The starting design is a 73-residue minibinder that sits against a C3H1-type domain-containing protein from unclassified Bacillota, or possibly one domain of it. Every structure here is a prediction, and every verdict on binding is drawn from those predictions, with nothing measured.

Target sequence: MSDMKLDILQLCVSPFRNEKITINEMSLDLGGIIDDYHRQKDALVTLLPLDTWQKVSSDPYALCVRRFYAHILSTDYDNNALPLDTCLKSGNIELQVVAFGKTCHKDDGCKYHHSEEGCPLMRKTRFLRILSEGTLSVNDRLEVSVCSNMQ

Starting binder sequence: MLSPKEAKEKIRERAREAGIKVKKLTVRKRKSSDKKVQMFIVEAEPPPGQIEKFLDILEDLGRELGVYIFYEN

This is the structural model for those sequences.
């Protein structure tokens, strides 16, 4: 757990509603990702393994595929990895897991909605609180660390 | 701090202003390990063909209020 490392394989931002673009470098402040449509108070960053997204997004017409994206697409991790309050660091950036699991839209056409195993987005998605400002780049490494806000 | 009841009222008002008649609207808190991050789960049945417009409303309202609103059918 404490030695866990994730490689950043892809970074995404949404400059406008329902527009996703891949970028090489992402600047974060406490209001979110610079140039991201989803900026707001106490902004969150979404983390998901790239291979999980590739499997789910094979159906481009699914509602979740049209509406959902992750900001950070990484190497894989176990379903039980990165529990609540885990912190991830890369350079000056510190992110903390505050929730996980995308909610299900119960789309009748979705193959995961009715499956016994359930939706991989519900198991793999992590929502991260931004604790510091800085820049992330593709191929950076996120490492598990002690949160600076643990008091 | 926004209660589920207050969030429900704001969602209903914005849907009404947009001409969306939403059935079975319920709002509950979603737990977050950080108390500064308020999260809600919304269950609702918008009319066929208006689901994405309703989702846009939830996104806009969440951003305006500084909370996260997740949709569940």
């Amino acid at each position: 757990m404490s030695d866990m490392k994730l490689d950043i394989l892809q970074l995404c931002v949404s400059p406008f509603r329902n527009e996703k673009i891949t970028i090489n470098e992402m600047s974060l402040d406490l209001g979110g990702i610079i140039d991201d449509y989803h900026r707001q108070k106490d902004a969150l960053v979404t983390l998901l393994p790239l291979d999980t997204w590739q499997k789910v997004s094979s159906d481009p017409y699914a509602l979740c595929v049209r509406r959902f994206y992750a900001h950070i697409l990484s190497t894989d991790y176990d379903n039980n990895a990165l529990p609540l309050d885990t912190c991830l660091k890369s350079g000056n950036i510190e992110l903390q897991v505050v929730a996980f699991g995308k909610t299900c839209h119960k789309d009748d056409g979705c193959k995961y909605h009715h499956s016994e195993e359930g939706c991989p987005l519900m198991r793999k998605t992590r929502f991260l609180r931004i604790l510091s400002e800085g820049t992330l780049s593709v191929n950076d490494r996120l490492e598990v660390s002690v949160c600076s806000n643990m008091q | 701090m926004l209660s589920p009841k207050e969030a429900k009222e704001k969602i209903r008002e914005r849907a009404r202003e947009a001409g969306i008649k939403v059935k079975k609207l319920t709002v509950r808190k979603r737990k977050s390990s950080d108390k500064k991050v308020q999260m809600f789960i919304v269950e609702a049945e918008p009319p066929p063909g208006q689901i994405e417009k309703f989702l846009d409303i939830l996104e806009d309202l969440g951003r305006e209020l500084g909370v996260y609103i997740f949709y569940e059918n």

The binder's second helix presents Glu52, Asp56, Glu59 and Asp60 to a basic patch formed by the target's Arg17, Arg66 and Arg67. A binder loop spanning residues 30 to 37 lies by the target's Leu44, Val98 and Arg129, while the binder's third strand runs past target Thr103 and His105. Each mutant is made from, and compared with, the best design so far, called the current lead.

## Mutant 1

With Ser33→Arg, Glu52→Lys and Tyr71→Phe, the binder is much less likely to bind, by the model. No reliable pose emerges. Ser33 had hydrogen-bonded to target Asp85, and Tyr71 lay against target His105. Glu52 had paired with target Arg66 and Arg67, so a lysine there may be repelled, though the swaps are not tested separately.

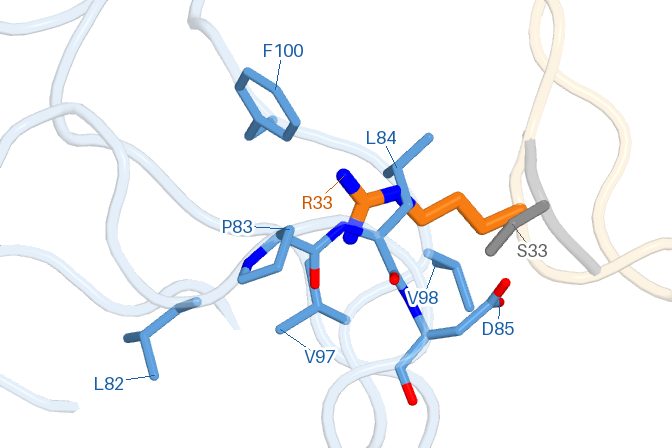
Ser33→Arg laid onto the earlier pose near target Leu84, Asp85 and Val98, with the old side chain gray, the new one orange and target residues blue. These views use one predicted model apiece and draw its polar contacts as dashes; a bond that most other predictions lack is treated as absent in the text.

## Mutant 2

Lys36→Arg and Tyr71→Trp make binding more likely in the model, and this becomes the current lead. Trp71 keeps the backbone hydrogen bonds to target Thr103 and His105, and its larger ring may cover His105 better. Arg36 still sits near the like-charged target Arg129. Binder Glu72 gains contact with Thr103, but neither swap can be credited alone.

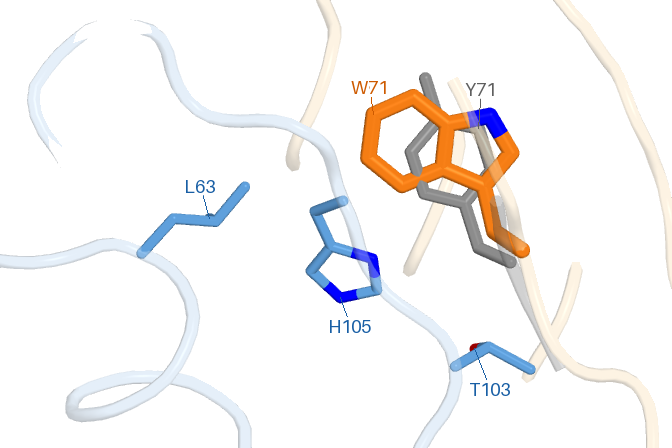
Tyr71→Trp with target Leu63, Thr103 and His105.

## Mutant 3

Pairing Val37→Pro with Glu52→Asp leaves a design far less likely to bind, by the model. Val37 had rested on target Leu44, and Glu52 had reached target Arg66 and Arg67. Proline restricts the backbone and aspartate shortens the acid's reach, but without a dependable pose the cause is unclear.

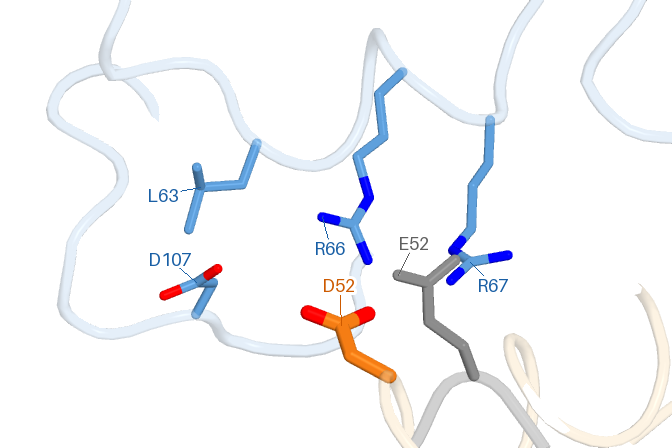
Glu52→Asp with target Leu63, Arg66 and Arg67.

## Mutant 4

Asp60→Met, Gly62→Gln and Phe70→Asn sharply lower the modelled chance of binding. The complex is too uncertain to read. The swaps remove the acid paired with target Arg17 and the ring lying on target Thr103 and Phe127, and either loss could matter. Gly62 had only grazed target Gln40.

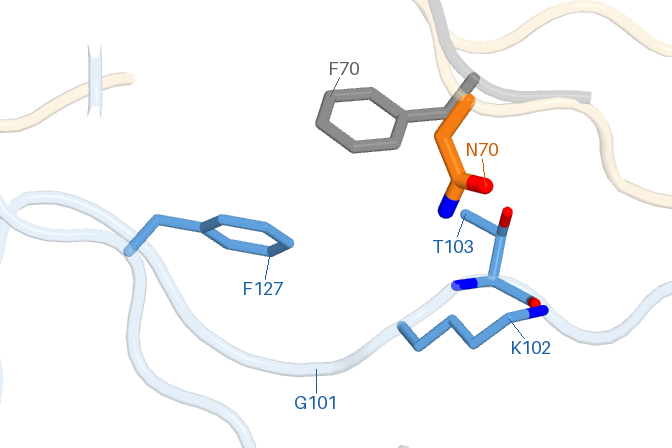
Phe70→Asn laid onto the earlier pose near target Thr103 and Phe127.

## Mutant 5

After Lys31→Arg and Asp56→Asn, the model finds binding about as likely as before, so the lead stays. Binder residue 31 remains peripheral. Asn56 gives up salt bridges to target Arg17 and Arg67, yet still touches the former and hydrogen-bonds to the latter. A neutral polar group seems adequate while the neighboring acids remain.

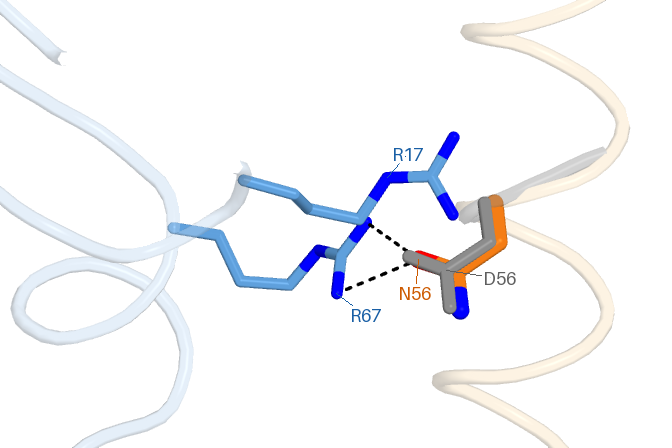
Asp56→Asn with target Arg17 and Arg67.

## Mutant 6

Glu52→Lys with Glu72→Asp is much less likely to bind, by the model, and yields no trustworthy pose. Shortening Glu72 may cost its contact with target Thr103. Charge reversal facing target Arg66 and Arg67 is the likelier problem, since mutant 1 shares it.

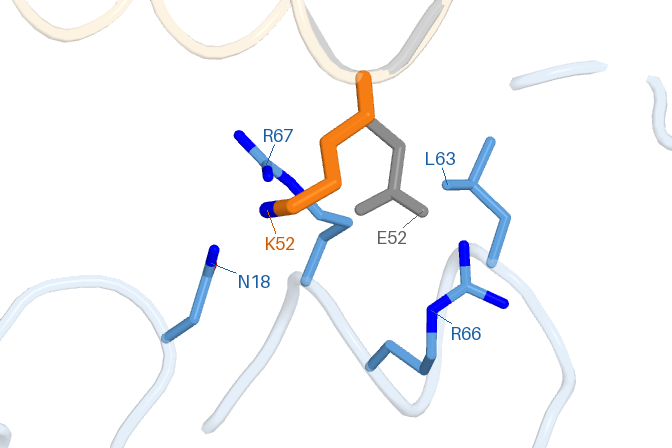
Glu52→Lys laid onto the earlier pose near target Leu63, Arg66 and Arg67.

## Mutant 7

Arg30→Phe, Lys31→Arg and Val37→Pro give a design the model rates more likely to bind, and all are carried forward. Phe30 trades hydrogen bonds to the target backbone for contact with target Ala99 and Thr103, while Arg31 stays marginal. Pro37 touches target Asp42 as well as Leu44. Binder Arg36 now forms a salt bridge with Asp42, although binder Asp34 loses its own with target Arg129. The loop seems to settle differently, and the proline also present in mutant 3 is evidently acceptable here.

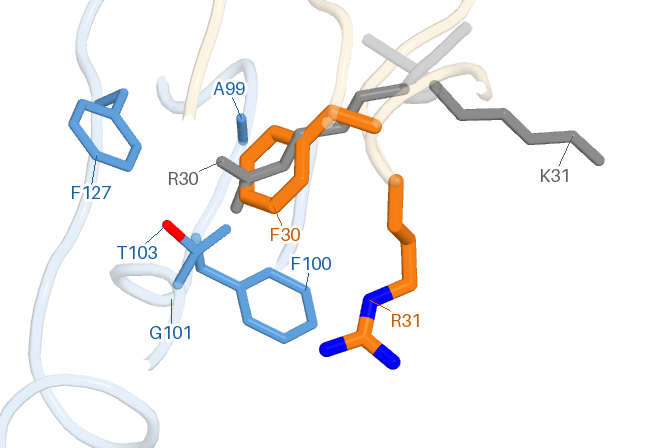
Arg30→Phe and Lys31→Arg with target Ala99, Phe100 and Thr103.

## Mutant 8

Arg36→Lys and Pro37→Val make predicted binding far less likely. The model cannot place the binder with confidence. In the lead, both positions meet target Asp42, and Arg36 also hydrogen-bonds through the backbone to target Arg129. Lysine and valine served in the starting design, so the altered loop may now depend on one or both replacements.

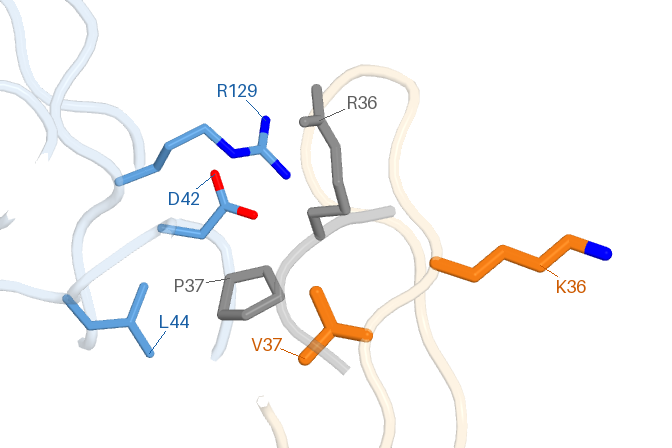
Arg36→Lys and Pro37→Val laid onto the earlier pose near target Asp42, Leu44 and Arg129.

## Mutant 9

The mutant carrying Ser33→Tyr and Arg63→Tyr is much less likely to bind, by the model. Tyr63 extends its contacts from target Tyr37 to His38, Gln40 and Lys41. Tyr33, however, loses the backbone hydrogen bond to target Val98, and binder Arg36 parts from target Asp42. Disruption of the loop may outweigh the helix's gains.

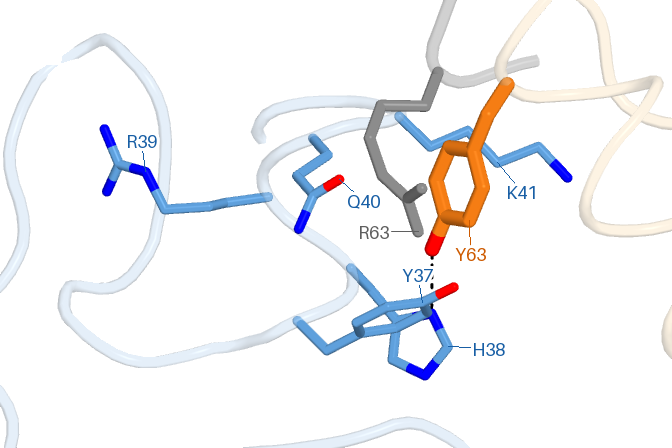
Arg63→Tyr with target Tyr37, His38, Gln40 and Lys41.

## Mutant 10

With Ile51→Glu and Gly66→Lys, the modelled likelihood of binding drops steeply, and no clear pose remains. Ile51 had only brushed target Leu63, and Gly66 target Gln40 and Lys41, so the old contacts explain little. The new charges may suit these surroundings poorly, or the binder's loop may need glycine's flexibility.

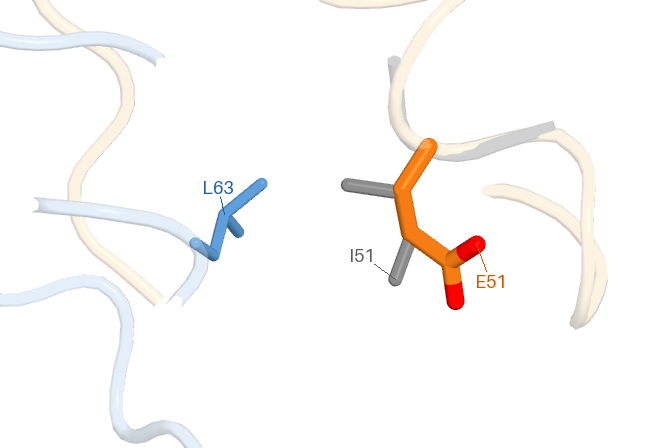
Ile51→Glu laid onto the earlier pose near target Leu63.

## Mutant 11

Phe30→Ile, Ser33→His and Gly62→Ala leave the design roughly as likely to bind, by the model, and are not kept. Ile30 has no lasting target contact, His33 loses the hydrogen bond to target Val98, and Ala62 still skims target Gln40. These losses cost surprisingly little, so the Val98 bond alone is unlikely to explain mutant 9.

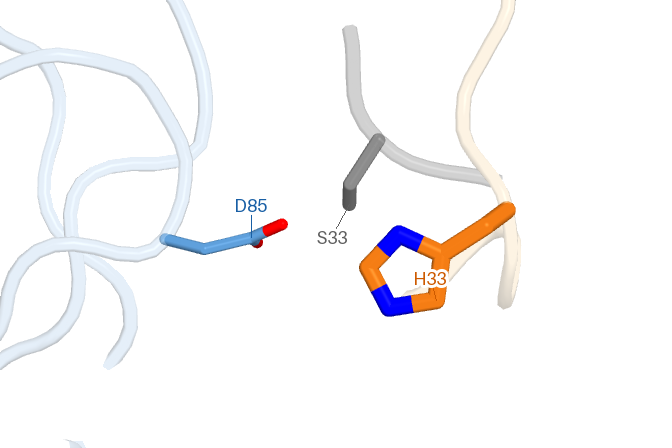
Ser33→His near target Asp85, with the old binder laid onto the new pose.

## Mutant 12

Ser32→Thr, Asp34→Ser, Glu52→Asp and Arg63→Leu together raise the predicted likelihood of binding, giving a new current lead. Thr32 hydrogen-bonds to the backbone of target Val98. Ser34 touches Val98 and hydrogen-bonds to target Arg129, where Asp34 had drifted free, and binder Ser33 regains target Asp85. Asp52 keeps the salt bridges to target Arg66 and Arg67, so the shorter acid can reach. Binder Leu63 rests against target Tyr37 and His38, removing a positive charge near target Arg17. Any of these may contribute.

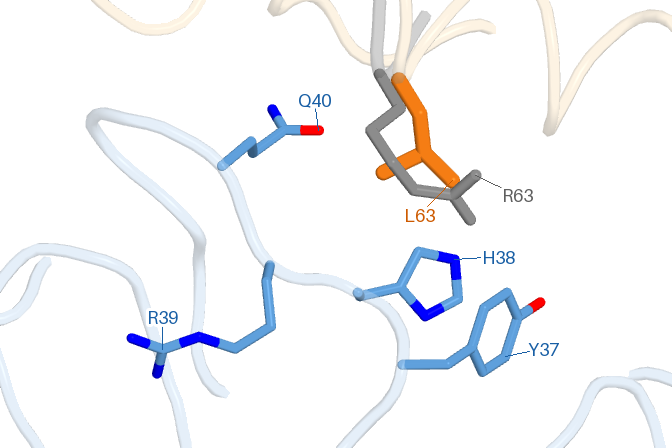
Arg63→Leu with target Tyr37 and His38.

## Mutant 13

By the model, Arg31→Glu plus Leu63→Gly is far less likely to bind. Its placement is uncertain. Arg31 had made only glancing contact, whereas binder Leu63 covered target Tyr37 and His38. Glycine removes that cover and tends to destabilize helices, making it the more plausible cause.

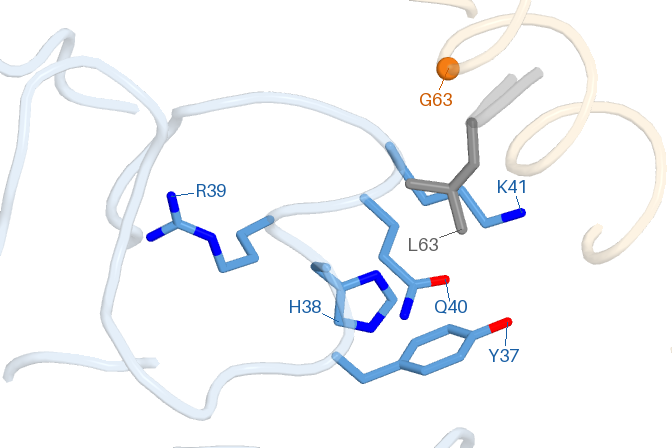
Leu63→Gly with target Tyr37, His38 and Gln40.

## Mutant 14

Combining Phe30→Leu, Arg31→Lys, Asp60→Lys and Tyr68→Met greatly reduces the computed chance of binding, leaving no credible pose. Lys60 puts a positive charge where an acid met target Arg17. Met68 lacks the hydroxyl with which tyrosine can hydrogen-bond to the backbone of target Leu44. Both look more suspect than the swaps at binder positions 30 and 31, which have tolerated change.

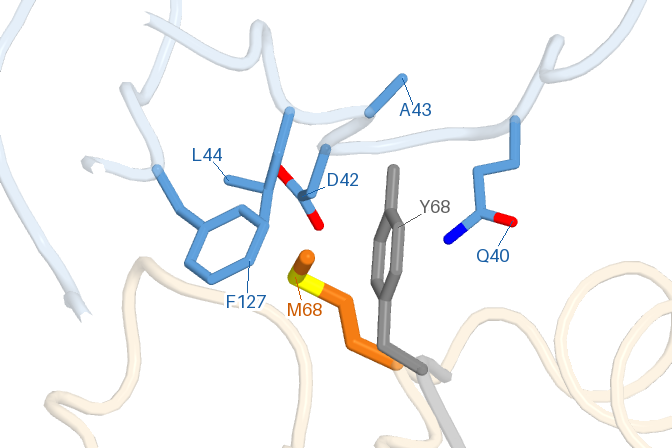
Tyr68→Met laid onto the earlier pose near target Gln40, Ala43 and Leu44.

## Mutant 15

Ile51→Val and Phe70→Arg produce a design much less likely to bind, by the model. Val51 preserves the contact with target Leu63, but Arg70 hardly reaches target Thr103 and Phe127. Binder Thr32 and Ser34 also lose contacts with target Val98. As with Asn70 in mutant 4, a polar side chain seems a poor substitute for the ring.

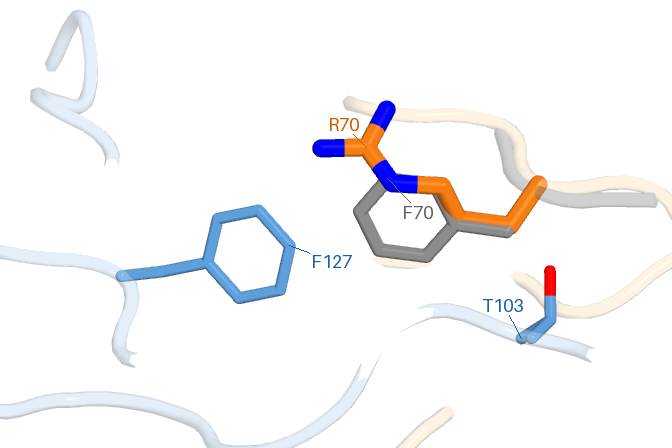
Phe70→Arg with target Thr103 and Phe127.

## Mutant 16

Glu59→Val and Trp71→His make binding far less likely in the model, which finds no convincing pose. Valine cannot reproduce Glu59's salt bridges to target Arg17 and Arg67 or its hydrogen bond to target Tyr37. Histidine offers target His105 less surface than tryptophan does. Either could be responsible.

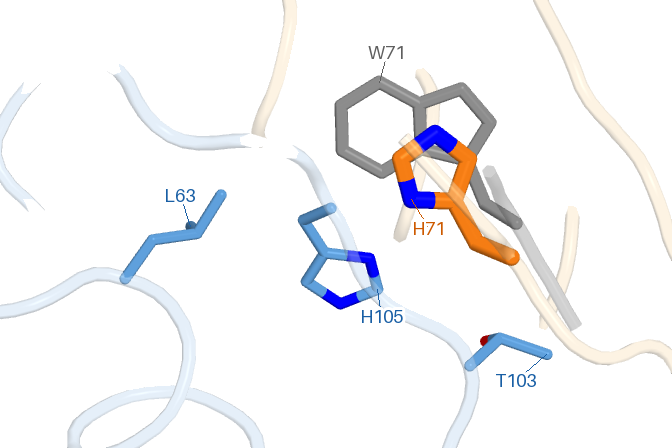
Trp71→His laid onto the earlier pose near target Leu63, Thr103 and His105.

## Mutant 17

With Pro37→Val, Met39→Leu, Leu63→Asp and Trp71→Leu, predicted binding becomes much less likely. The pose shifts. Asp63 gains salt bridges to target Arg17 and Lys41, but Val37 loses target Leu44, Leu39 leaves target Leu44, Ala99 and Phe127, and Leu71 forfeits the backbone hydrogen bonds to target Thr103 and His105. The new charge pairs apparently cannot compensate.

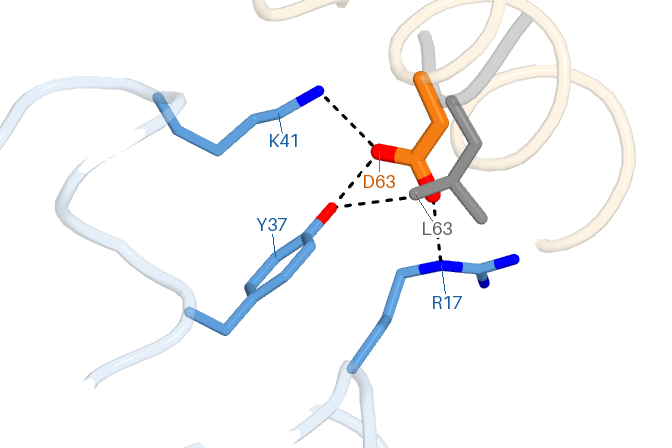
Leu63→Asp near target Arg17, Tyr37 and Lys41, with the old binder laid onto the new pose.

## Mutant 18

Arg31→Leu, Leu55→Tyr and Glu59→Lys leave the binder far less likely to bind, by the model, with its position unresolved. Arg31 had been at the fringe, but tyrosine adds bulk where Leu55 met target Arg67. Lys59 would face both Arg17 and Arg67 of the target, making repulsion a reasonable inference.

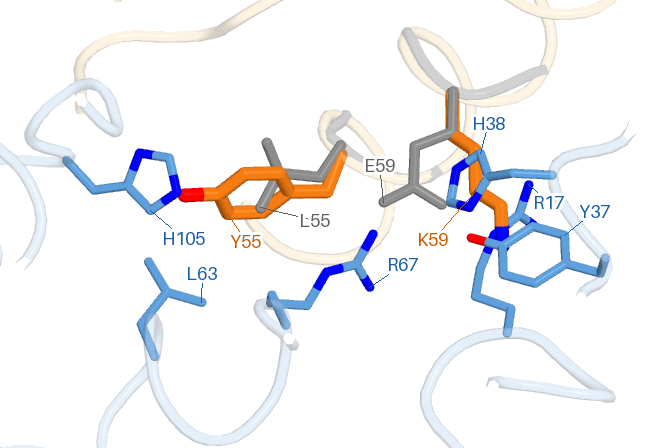
Glu59→Lys and Leu55→Tyr laid onto the earlier pose near target Arg17, Tyr37 and Arg67.

## What the target wants

The best design is mutant 12, which retains the swaps of mutants 2 and 7. By the model it is far more likely to bind than the starting design, and its interface is confidently predicted.

Final binder sequence: MLSPKEAKEKIRERAREAGIKVKKLTVRKFRTSSKRPQMFIVEAEPPPGQIDKFLDILEDLGLELGVYIFWEN

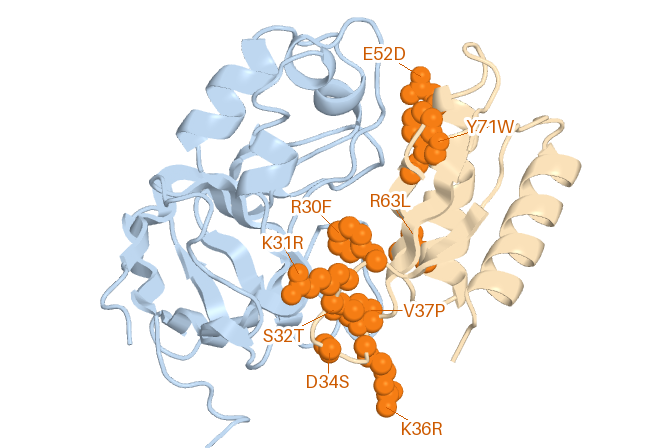
The whole final complex, with the target pale blue, the binder pale orange and side chains that differ from the start as orange spheres.

The predictions favor acids at binder positions 52, 59 and 60, facing the target's Arg17, Arg66 and Arg67, while position 56 also accepts asparagine. They favor leucine at binder position 63 against target Tyr37 and His38. In the binder's strands, the preferred set is Met39 and Phe70 against target Phe127, Tyr68 against target Leu44, and Trp71 against target His105, with backbone hydrogen bonds alongside.

In the binder's loop, the predictions favor small polar residues at 32 to 34, near target Asp85, Val98 and Arg129, and Arg36 with Pro37 beside target Asp42. Binder positions 30 and 31 appear more forgiving.

The predictions argue against lysine facing the arginine patch, polar replacements for binder Phe70, smaller side chains at binder position 71, and glycine at binder position 63. Because every mutant combines swaps, these preferences are inferences and may depend on the neighboring residues.